# Substitutions in a minibinder against the ascorbate-specific PTS system EIIB component of Shigella flexneri

Target sequence: MTVRILAVCGNGQGSSMIMKMKVDQFLTQSNIDHTVNSCAVGEYKSELSGADIIIASTHIAGEITVTGNKYVVGVRNMLSPADFGPKLLEVIKAHFPQDVK

Starting binder sequence: SNGVSKAEMKRLFQEVSDEIDRLYAEGARAEEAAGGRGADEIEAAMWRKVQRAIAEFFRKISQ

In silico complex, binder last:
Amino acid sequence: MTVRILAVCGNGQGSSMIMKMKVDQFLTQSNIDHTVNSCAVGEYKSELSGADIIIASTHIAGEITVTGNKYVVGVRNMLSPADFGPKLLEVIKAHFPQDVK
Amino acid sequence: SNGVSKAEMKRLFQEVSDEIDRLYAEGARAEEAAGGRGADEIEAAMWRKVQRAIAEFFRKISQ
């Protein structure tokens, strides 16, 4: 079982790749079975079917609507594991404990 | 052409990741020291440095 992370970003293309890599590195180091993808804010609806947890900055997160067993995590800083990490782990441990190694 | 080795890619990513972490730590200390005053300016300066670090990473992996 693999928790599927979708990072929804503003239009900074270089930062979305770095963010994806930092989330991937953090979850690997945290022993979480995962995948990570990213998309622009205008594209997130088409990506929802492949995602369990949607992570975005607080402002963007407020614009995201999900249905089913999906969770939106709003963070202050998408490039800082100190900001996104604890929130991401909280949701994973509460709702996807089977993906914790 | 279009690539550094996988090992060099991992090294370069770790370099930019560490630099970004240092920049955020510097910004957080500056905001704490200022008691919240000028937080927008401190964050803007930090973001410019982060954007430059990211641009340099992409320049290096294009070699």
């Amino acid at each position: 079982m693999t928790v599927r992370i979708l990072a929804v970003c503003g239009n900074g293309q270089g930062s979305s790749m770095i963010m994806k890599m930092k989330v991937d590195q953090f979850l690997t180091q945290s022993n979480i079975d995962h995948t990570v993808n990213s998309c622009a804010v205008g594209e997130y609806k088409s990506e929802l079917s492949g995602a369990d947890i949607i992570i975005a900055s607080t402002h963007i997160a407020g614009e995201i609507t999900v249905t089913g067993n999906k969770y939106v995590v709003g963070v202050r800083n998408m490039l800082s594991p100190a900001d996104f990490g604890p929130k991401l782990l909280e949701v994973i441990k509460a709702h996807f404990p089977q993906d914790v190694k | 052409s279009n690539g550094v080795s996988k090992a060099e890619m991992k090294r370069l990513f770790q370099e930019v990741s560490d630099e970004i972490d240092r920049l955020y730590a510097e910004g957080a200390r500056a905001e704490e020291a200022a008691g919240g005053r000028g937080a927008d300016e401190i964050e803007a300066a930090m973001w410019r440095k982060v954007q430059r670090a990211i641009a340099e990473f992409f320049r290096k992996i294009s070699q």

All structures and binding effects described here came from computation rather than measurement.

## Trial 1: Phe13Lys

By the model's reckoning, the Phe13Lys variant bound about as well as the starting design, which remained the working design. In the binder's first helix, Phe13 had rested against target Met21 and Lys22. Lysine retained the Met21 contact, probably through its long aliphatic stem, while binder Ile20 picked up target Lys22 and binder Phe57 reached target Met17.

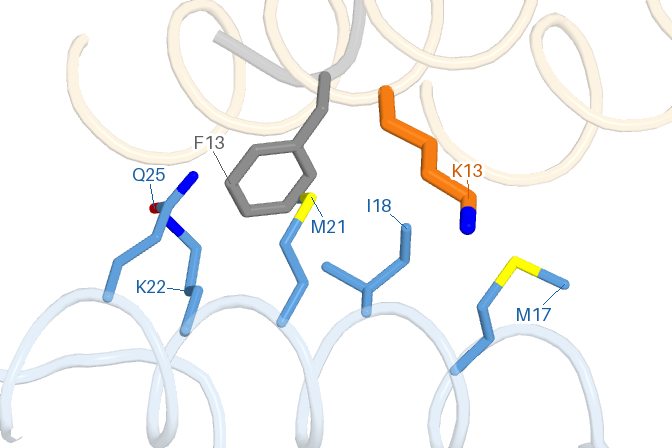
Phe13Lys near target Met17, Ile18, Met21, Lys22 and Gln25, with the old side chain gray, the new one orange and target residues blue. Only one of the repeated predictions is pictured each time, with dashes for its possible hydrogen bonds; the text follows the consensus of the predictions, so the two can differ.

## Trial 2: Gln14His/Ser17Gln

With Gln14His/Ser17Gln swapped in, predicted binding weakened, and the pair was discarded. Binder Gln14 had grazed target Gln25, and binder Ser17 had hydrogen-bonded to target Lys22. The variant could not be placed reliably on the target. A longer side chain at position 17 may have crowded that site, but the two effects were not separated.

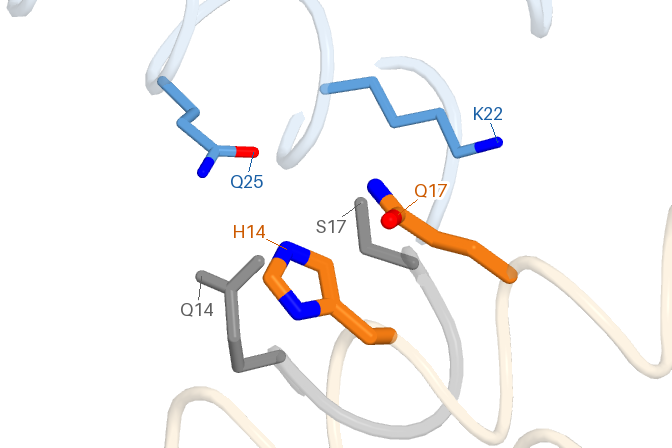
Gln14His and Ser17Gln beside target Lys22 and Gln25.

## Trial 3: Phe13Ile/Asp21Ile/Tyr24Thr/Glu43Tyr

When Phe13Ile/Asp21Ile/Tyr24Thr/Glu43Tyr was made, the binder was predicted to bind worse, and the set was dropped. It removed the acids that paired binder position 21 with target Lys22 and position 43 with target Arg76. The Phe13 ring also went, as did Tyr24, which had lain against the target loop at Asn77 and Leu79. No dependable binding geometry emerged, plausibly because so many anchors were lost together.

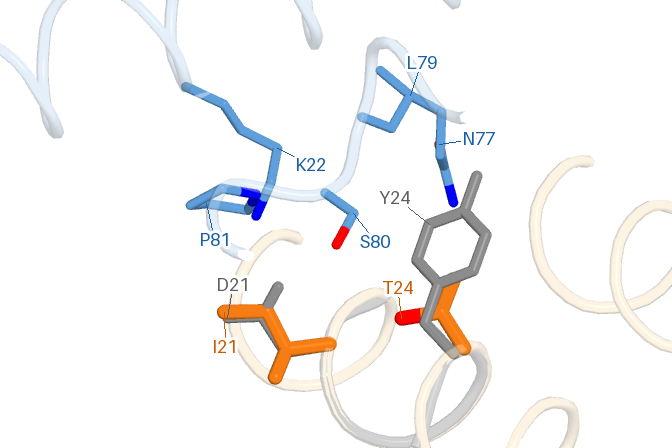
Asp21Ile and Tyr24Thr, with the variant overlaid on the earlier design's pose, near target Lys22, Asn77, Leu79, Ser80 and Pro81.

## Trial 4: Phe13His

Phe13His lowered the predicted affinity and was not kept. The contacts of Phe13 with target Met21 and Lys22 gave way to an uncertain placement of the binder. Since lysine had been tolerated, polarity alone was an unlikely cause; histidine may have lacked the nonpolar surface of either a phenyl ring or a lysine stem.

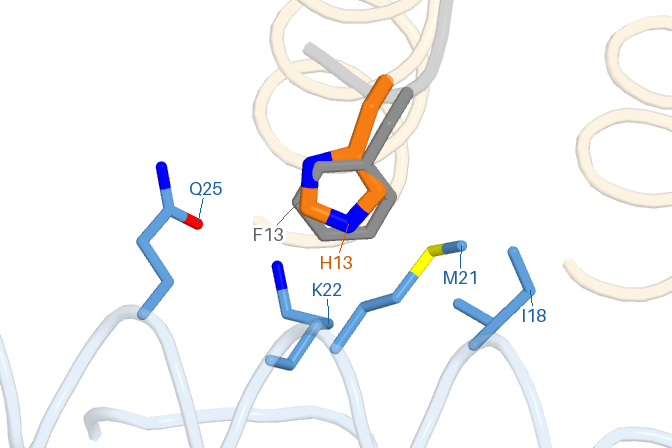
Phe13His near target Ile18, Met21, Lys22 and Gln25.

## Trial 5: Met46Tyr

The model rated Met46Tyr a far stronger binder, and it became the working design. Met46, in the binder's second helix, had made no persistent target contact. Tyrosine both lay against target Asn77 and hydrogen-bonded to it, a combination suited to a polar loop residue. Binder Trp47 also gained Asn77, and binder Tyr24 reached target Asp83. These additions apparently outweighed the loss of the salt bridge from binder Glu43 to target Arg76 and of the contact from binder Ile54 to target Gly14.

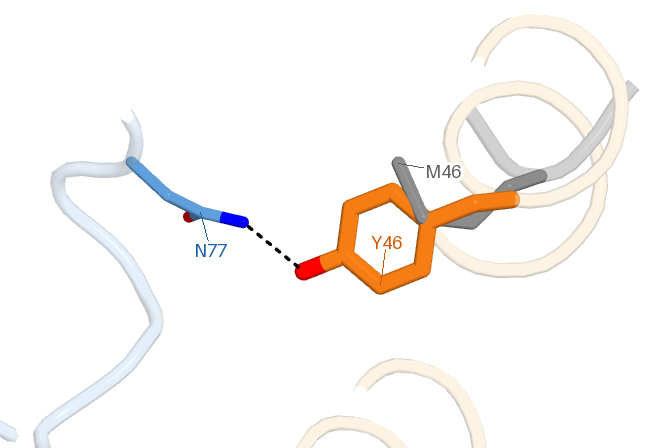
Met46Tyr beside target Asn77.

## Trial 6: Met9Phe/Ala28Arg

Introducing Met9Phe/Ala28Arg gave a stronger predicted binder, and both substitutions were carried forward. Neither original residue had engaged the target steadily. Phe9 settled on target Met17 and Met21, whose flexible, nonpolar side chains suit an aromatic ring. Arg28 sat near target Arg76, a potentially repulsive pairing. The new packing was the more obvious explanation, although neither substitution was tested alone.

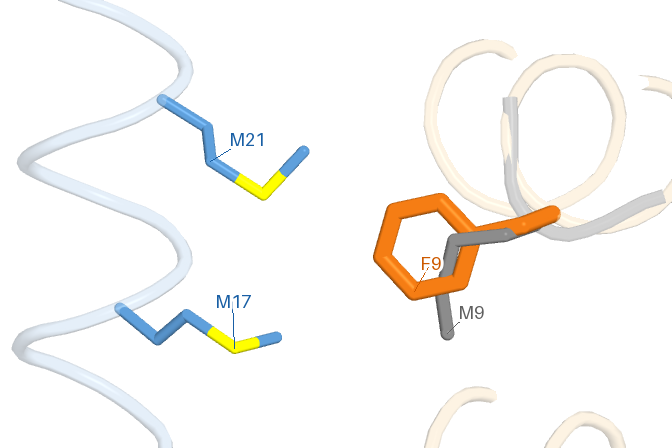
Met9Phe beside target Met17 and Met21.

## Trial 7: Phe58Met

With Phe58Met in place, the binder was expected to bind about equally well, so the working design stood. Methionine covered target Gly14 and Met17 as phenylalanine had, suggesting that this second-helix position needed nonpolar bulk but not a ring. Binder Ile54 regained target Gly14, while binder Phe57 lost target Met17.

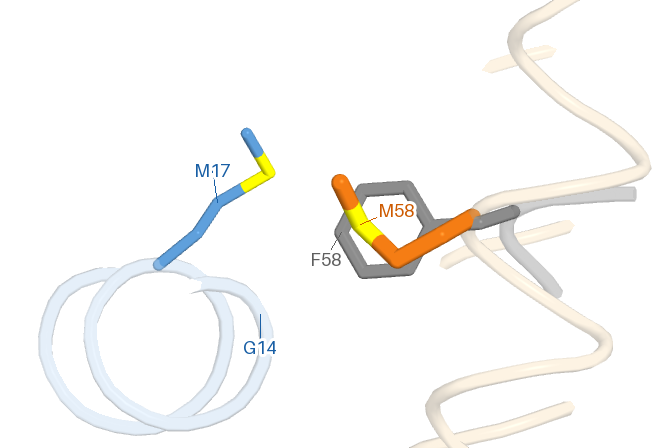
Phe58Met beside target Gly14 and Met17.

## Trial 8: Gly38Leu

Gly38Leu left the computed affinity essentially unchanged and was not adopted at this stage. Neither residue at this second-helix position made lasting contact with the target, consistent with a site outside the interface.

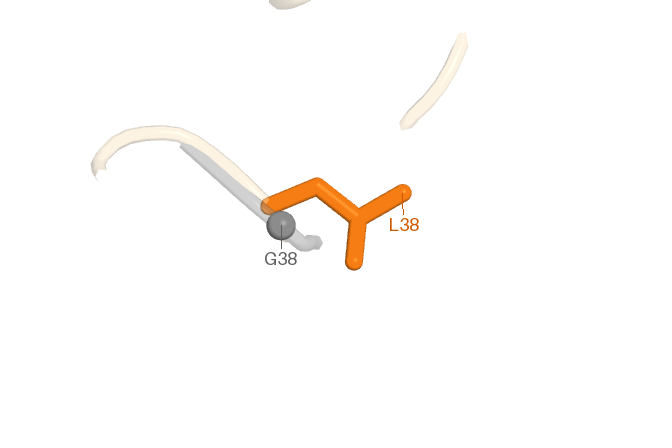
Gly38Leu, with no target residue close enough to be drawn.

## Trial 9: Gln14Thr/Glu31Asp

In the model, the Gln14Thr/Glu31Asp variant bound more weakly than the working design and was set aside. Binder Gln14 had by now formed a hydrogen bond to target Gln25, and binder Glu31 held a salt bridge with target Arg76. Both shorter replacements lost their partners. Insufficient reach was a likely cause, though the share of each was unknown.

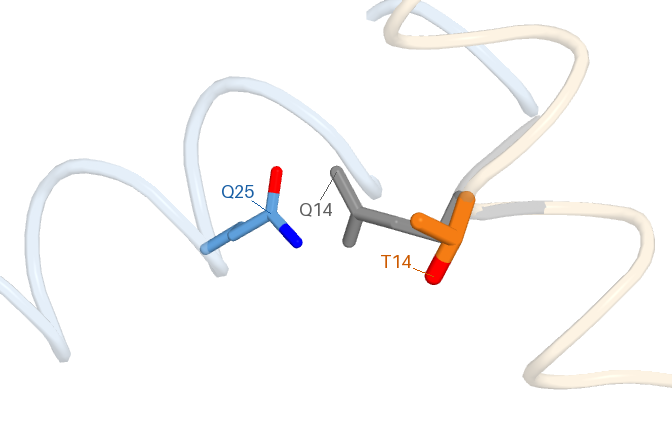
Gln14Thr beside target Gln25.

## Trial 10: Phe9Glu/Arg28Thr/Glu31Tyr/Gln51Thr

Swapping in Phe9Glu/Arg28Thr/Glu31Tyr/Gln51Thr produced a weaker predicted binder, which was not retained. Glu9 only brushed target Met17, where phenylalanine had covered both Met17 and Met21; a carboxylate is a poor match for methionines. Thr28 removed the like charge near target Arg76, but Tyr31 gave up the salt bridge to it. Binder position 51 had no stable contact before or after. No single substitution could be blamed.

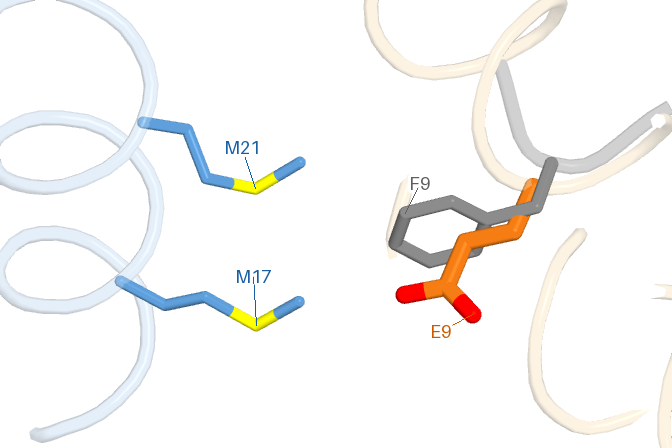
Phe9Glu beside target Met17 and Met21.

## Trial 11: Asp21Glu

Once Asp21Glu was made, modelled binding worsened, and aspartate was kept. The charge was the same, but the longer side chain left target Lys22 to contact and hydrogen-bond with target Ser80. Binder Gln14 lost its hydrogen bond to target Gln25, binder Ser17 its backbone hydrogen bond with target Lys22, and binder Tyr46 its packing on target Asn77. A new contact between binder Phe58 and target Ile18 did not compensate. One extra methylene thus appeared enough to unsettle the polar network.

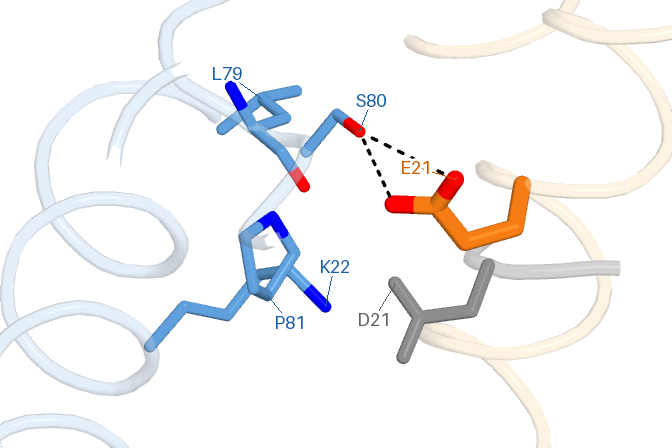
Asp21Glu near target Lys22, Leu79, Ser80 and Pro81.

## Trial 12: Asp18Asn

Asp18Asn had little effect on predicted affinity and was not carried forward. Neither residue engaged the target consistently, so the charge at this first-helix position seemed dispensable. Elsewhere, binder Ile54 gained contact with target Gly14.

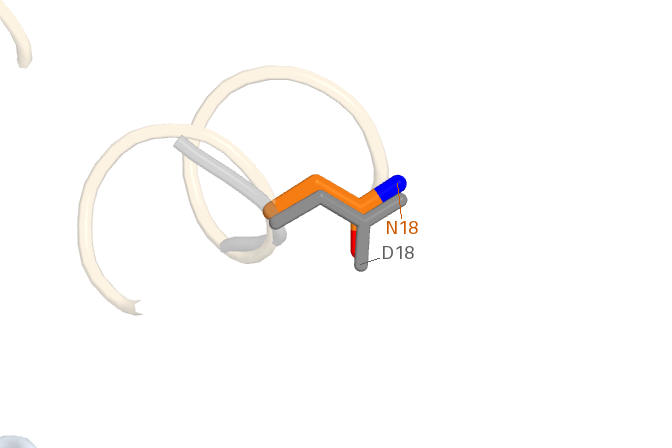
Asp18Asn, with no target residue near enough to be shown.

## Trial 13: Val16Leu/Arg28Ile/Ala33Glu/Gln51Glu

By the model's estimate, Val16Leu/Arg28Ile/Ala33Glu/Gln51Glu bound less well than the working design, which was retained. Leu16 pressed on target Ile18, which valine had only skimmed. Ile28 grazed target Arg76, Glu51 grazed target Asn11 and Gly12, and position 33 stayed out of contact. Binder Trp47, Ile54 and Phe58 gained packing, but binder Gln14 lost target Gln25, and target Lys22 lost both its salt bridge to binder Asp21 and its backbone hydrogen bond with binder Ser17. The added packing seemed a poor exchange for these polar links.

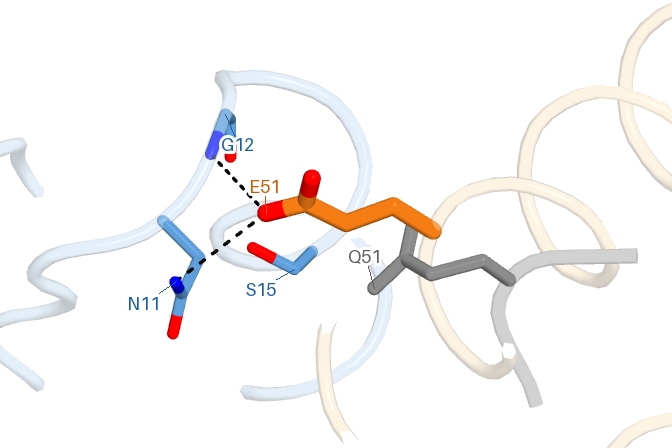
Gln51Glu near target Asn11, Gly12 and Ser15.

## Trial 14: Gly27Ala/Glu31Met/Gly38Leu/Phe58Met

With Gly27Ala/Glu31Met/Gly38Leu/Phe58Met introduced, predicted binding strengthened, and this variant became the working design. Positions 27 and 38 remained without steady contacts, Met58 still covered target Gly14 and Met17, and Met31 traded a salt bridge for a faint touch on target Arg76. Binder Ile54 gained target Gly14, while binder Tyr46 stopped packing on target Asn77. The contacts did not explain the improvement. Replacing two glycines may have stabilized the helices, although Gly38Leu, like Phe58Met, had been neutral alone.

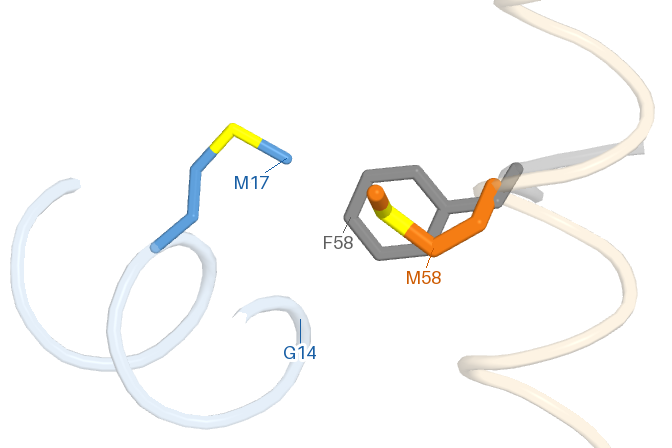
Phe58Met near target Gly14 and Met17.

## Trial 15: Phe13Leu/Ile20Leu/Asp21Ala/Ile54Val

When Phe13Leu/Ile20Leu/Asp21Ala/Ile54Val was made, the binder was predicted to bind far worse, and the set was abandoned. Phe13 had covered target Ile18, Met21 and Lys22; Ile54 had covered target Gly14, Ser15 and Ile18; and Ile20 had lightly touched target Ile18 and Leu79. The variant had no trustworthy bound position. Shrinking two packing residues while deleting the salt bridge to target Lys22 probably removed too much support.

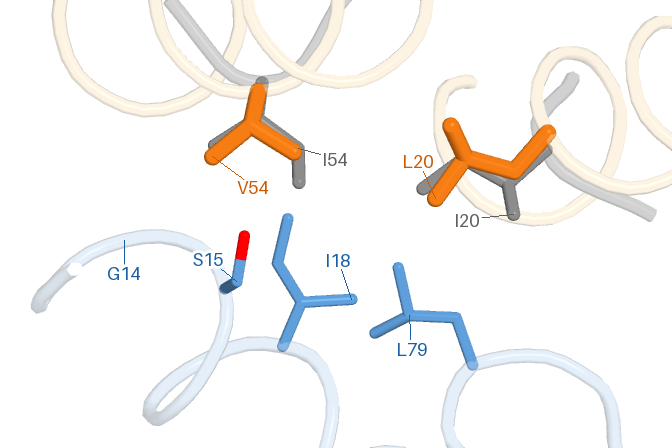
Ile20Leu and Ile54Val near target Gly14, Ser15, Ile18 and Leu79.

## Trial 16: Phe9Ile

Phe9Ile kept the computed affinity about level, and the working design was unchanged. Isoleucine lost the ring's contact with target Met21, while binder Ile61 reached target Met17 and binder Arg28 again approached target Arg76. The ring at position 9 therefore seemed optional in this background.

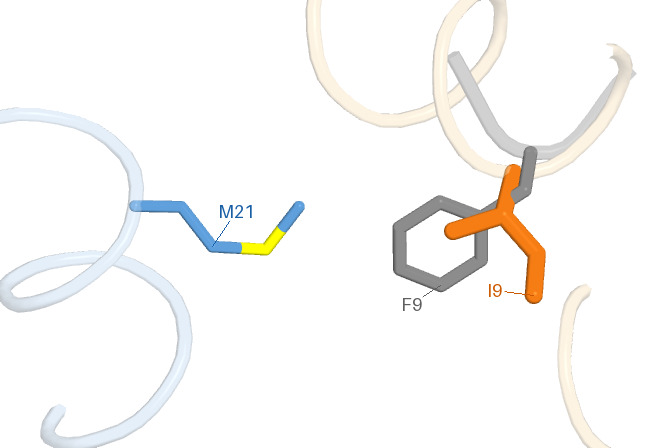
Phe9Ile beside target Met21.

## Trial 17: Val16Phe

The model judged Val16Phe a far weaker binder, and it was rejected. Binder Val16 had only just reached target Ile18, and with phenylalanine no convincing complex was obtained. The ring was probably too large for a space that had admitted leucine, albeit in a variant also predicted to be weaker.

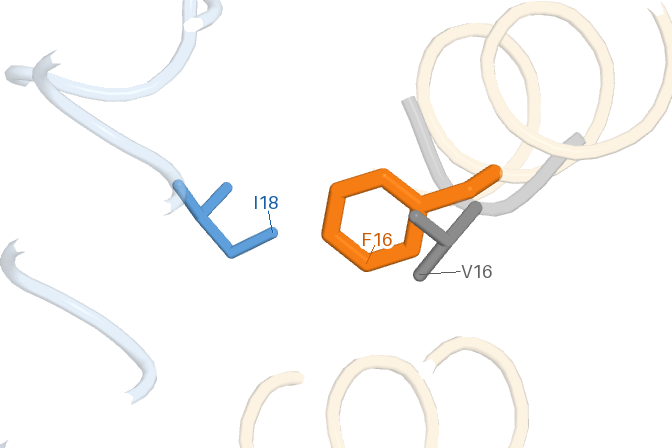
Val16Phe beside target Ile18.

## Final design

The best design was that of trial 14, carrying Met9Phe/Gly27Ala/Ala28Arg/Glu31Met/Gly38Leu/Met46Tyr/Phe58Met. It was predicted to bind far better than the starting design, and its interface was modelled with confidence.

Final binder sequence: SNGVSKAEFKRLFQEVSDEIDRLYAEARRAMEAAGGRLADEIEAAYWRKVQRAIAEFMRKISQ

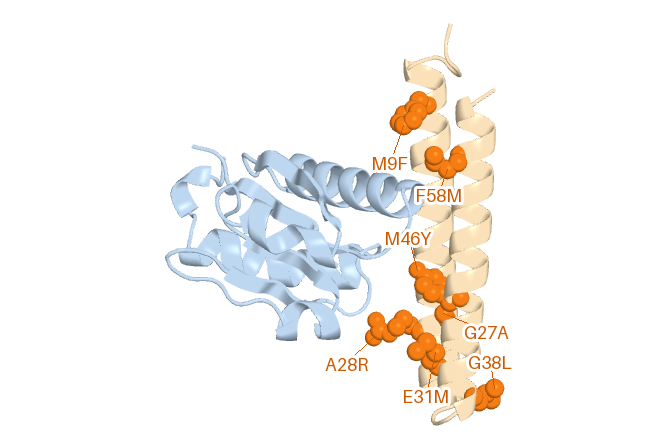
The final complex, with the target pale blue, the binder pale orange and side chains that differ from the start shown as orange spheres.

## What the predictions favored

On the target's helical face, from Gly14 to Met21, the predictions favored nonpolar cover from binder Phe13, Ile54, Phe57 and either methionine or phenylalanine at position 58, with Phe9 as an optional addition. Alongside it, polar residues of suitable length were preferred: binder Ser17 and Asp21 for target Lys22, and binder Gln14 for target Gln25.

Around the target loop, aromatic side chains were favored. Binder Tyr46, from the only single substitution that improved predicted binding, hydrogen-bonded to target Asn77. Binder Trp47 covered target Asn77 and Leu79, and binder Tyr24 lay against target Asn77, Ser80 and Asp83, hydrogen-bonding to the last. In the final model, salt bridges joined binder Arg28 to target Asp83 and binder Glu43 to target Arg76, whereas the acid at binder position 31 was dispensable.

The predictions disfavored histidine at binder position 13, phenylalanine at 16, glutamate at 21, and combined substitutions that broke the polar links to target Lys22 and Gln25, even where they added packing.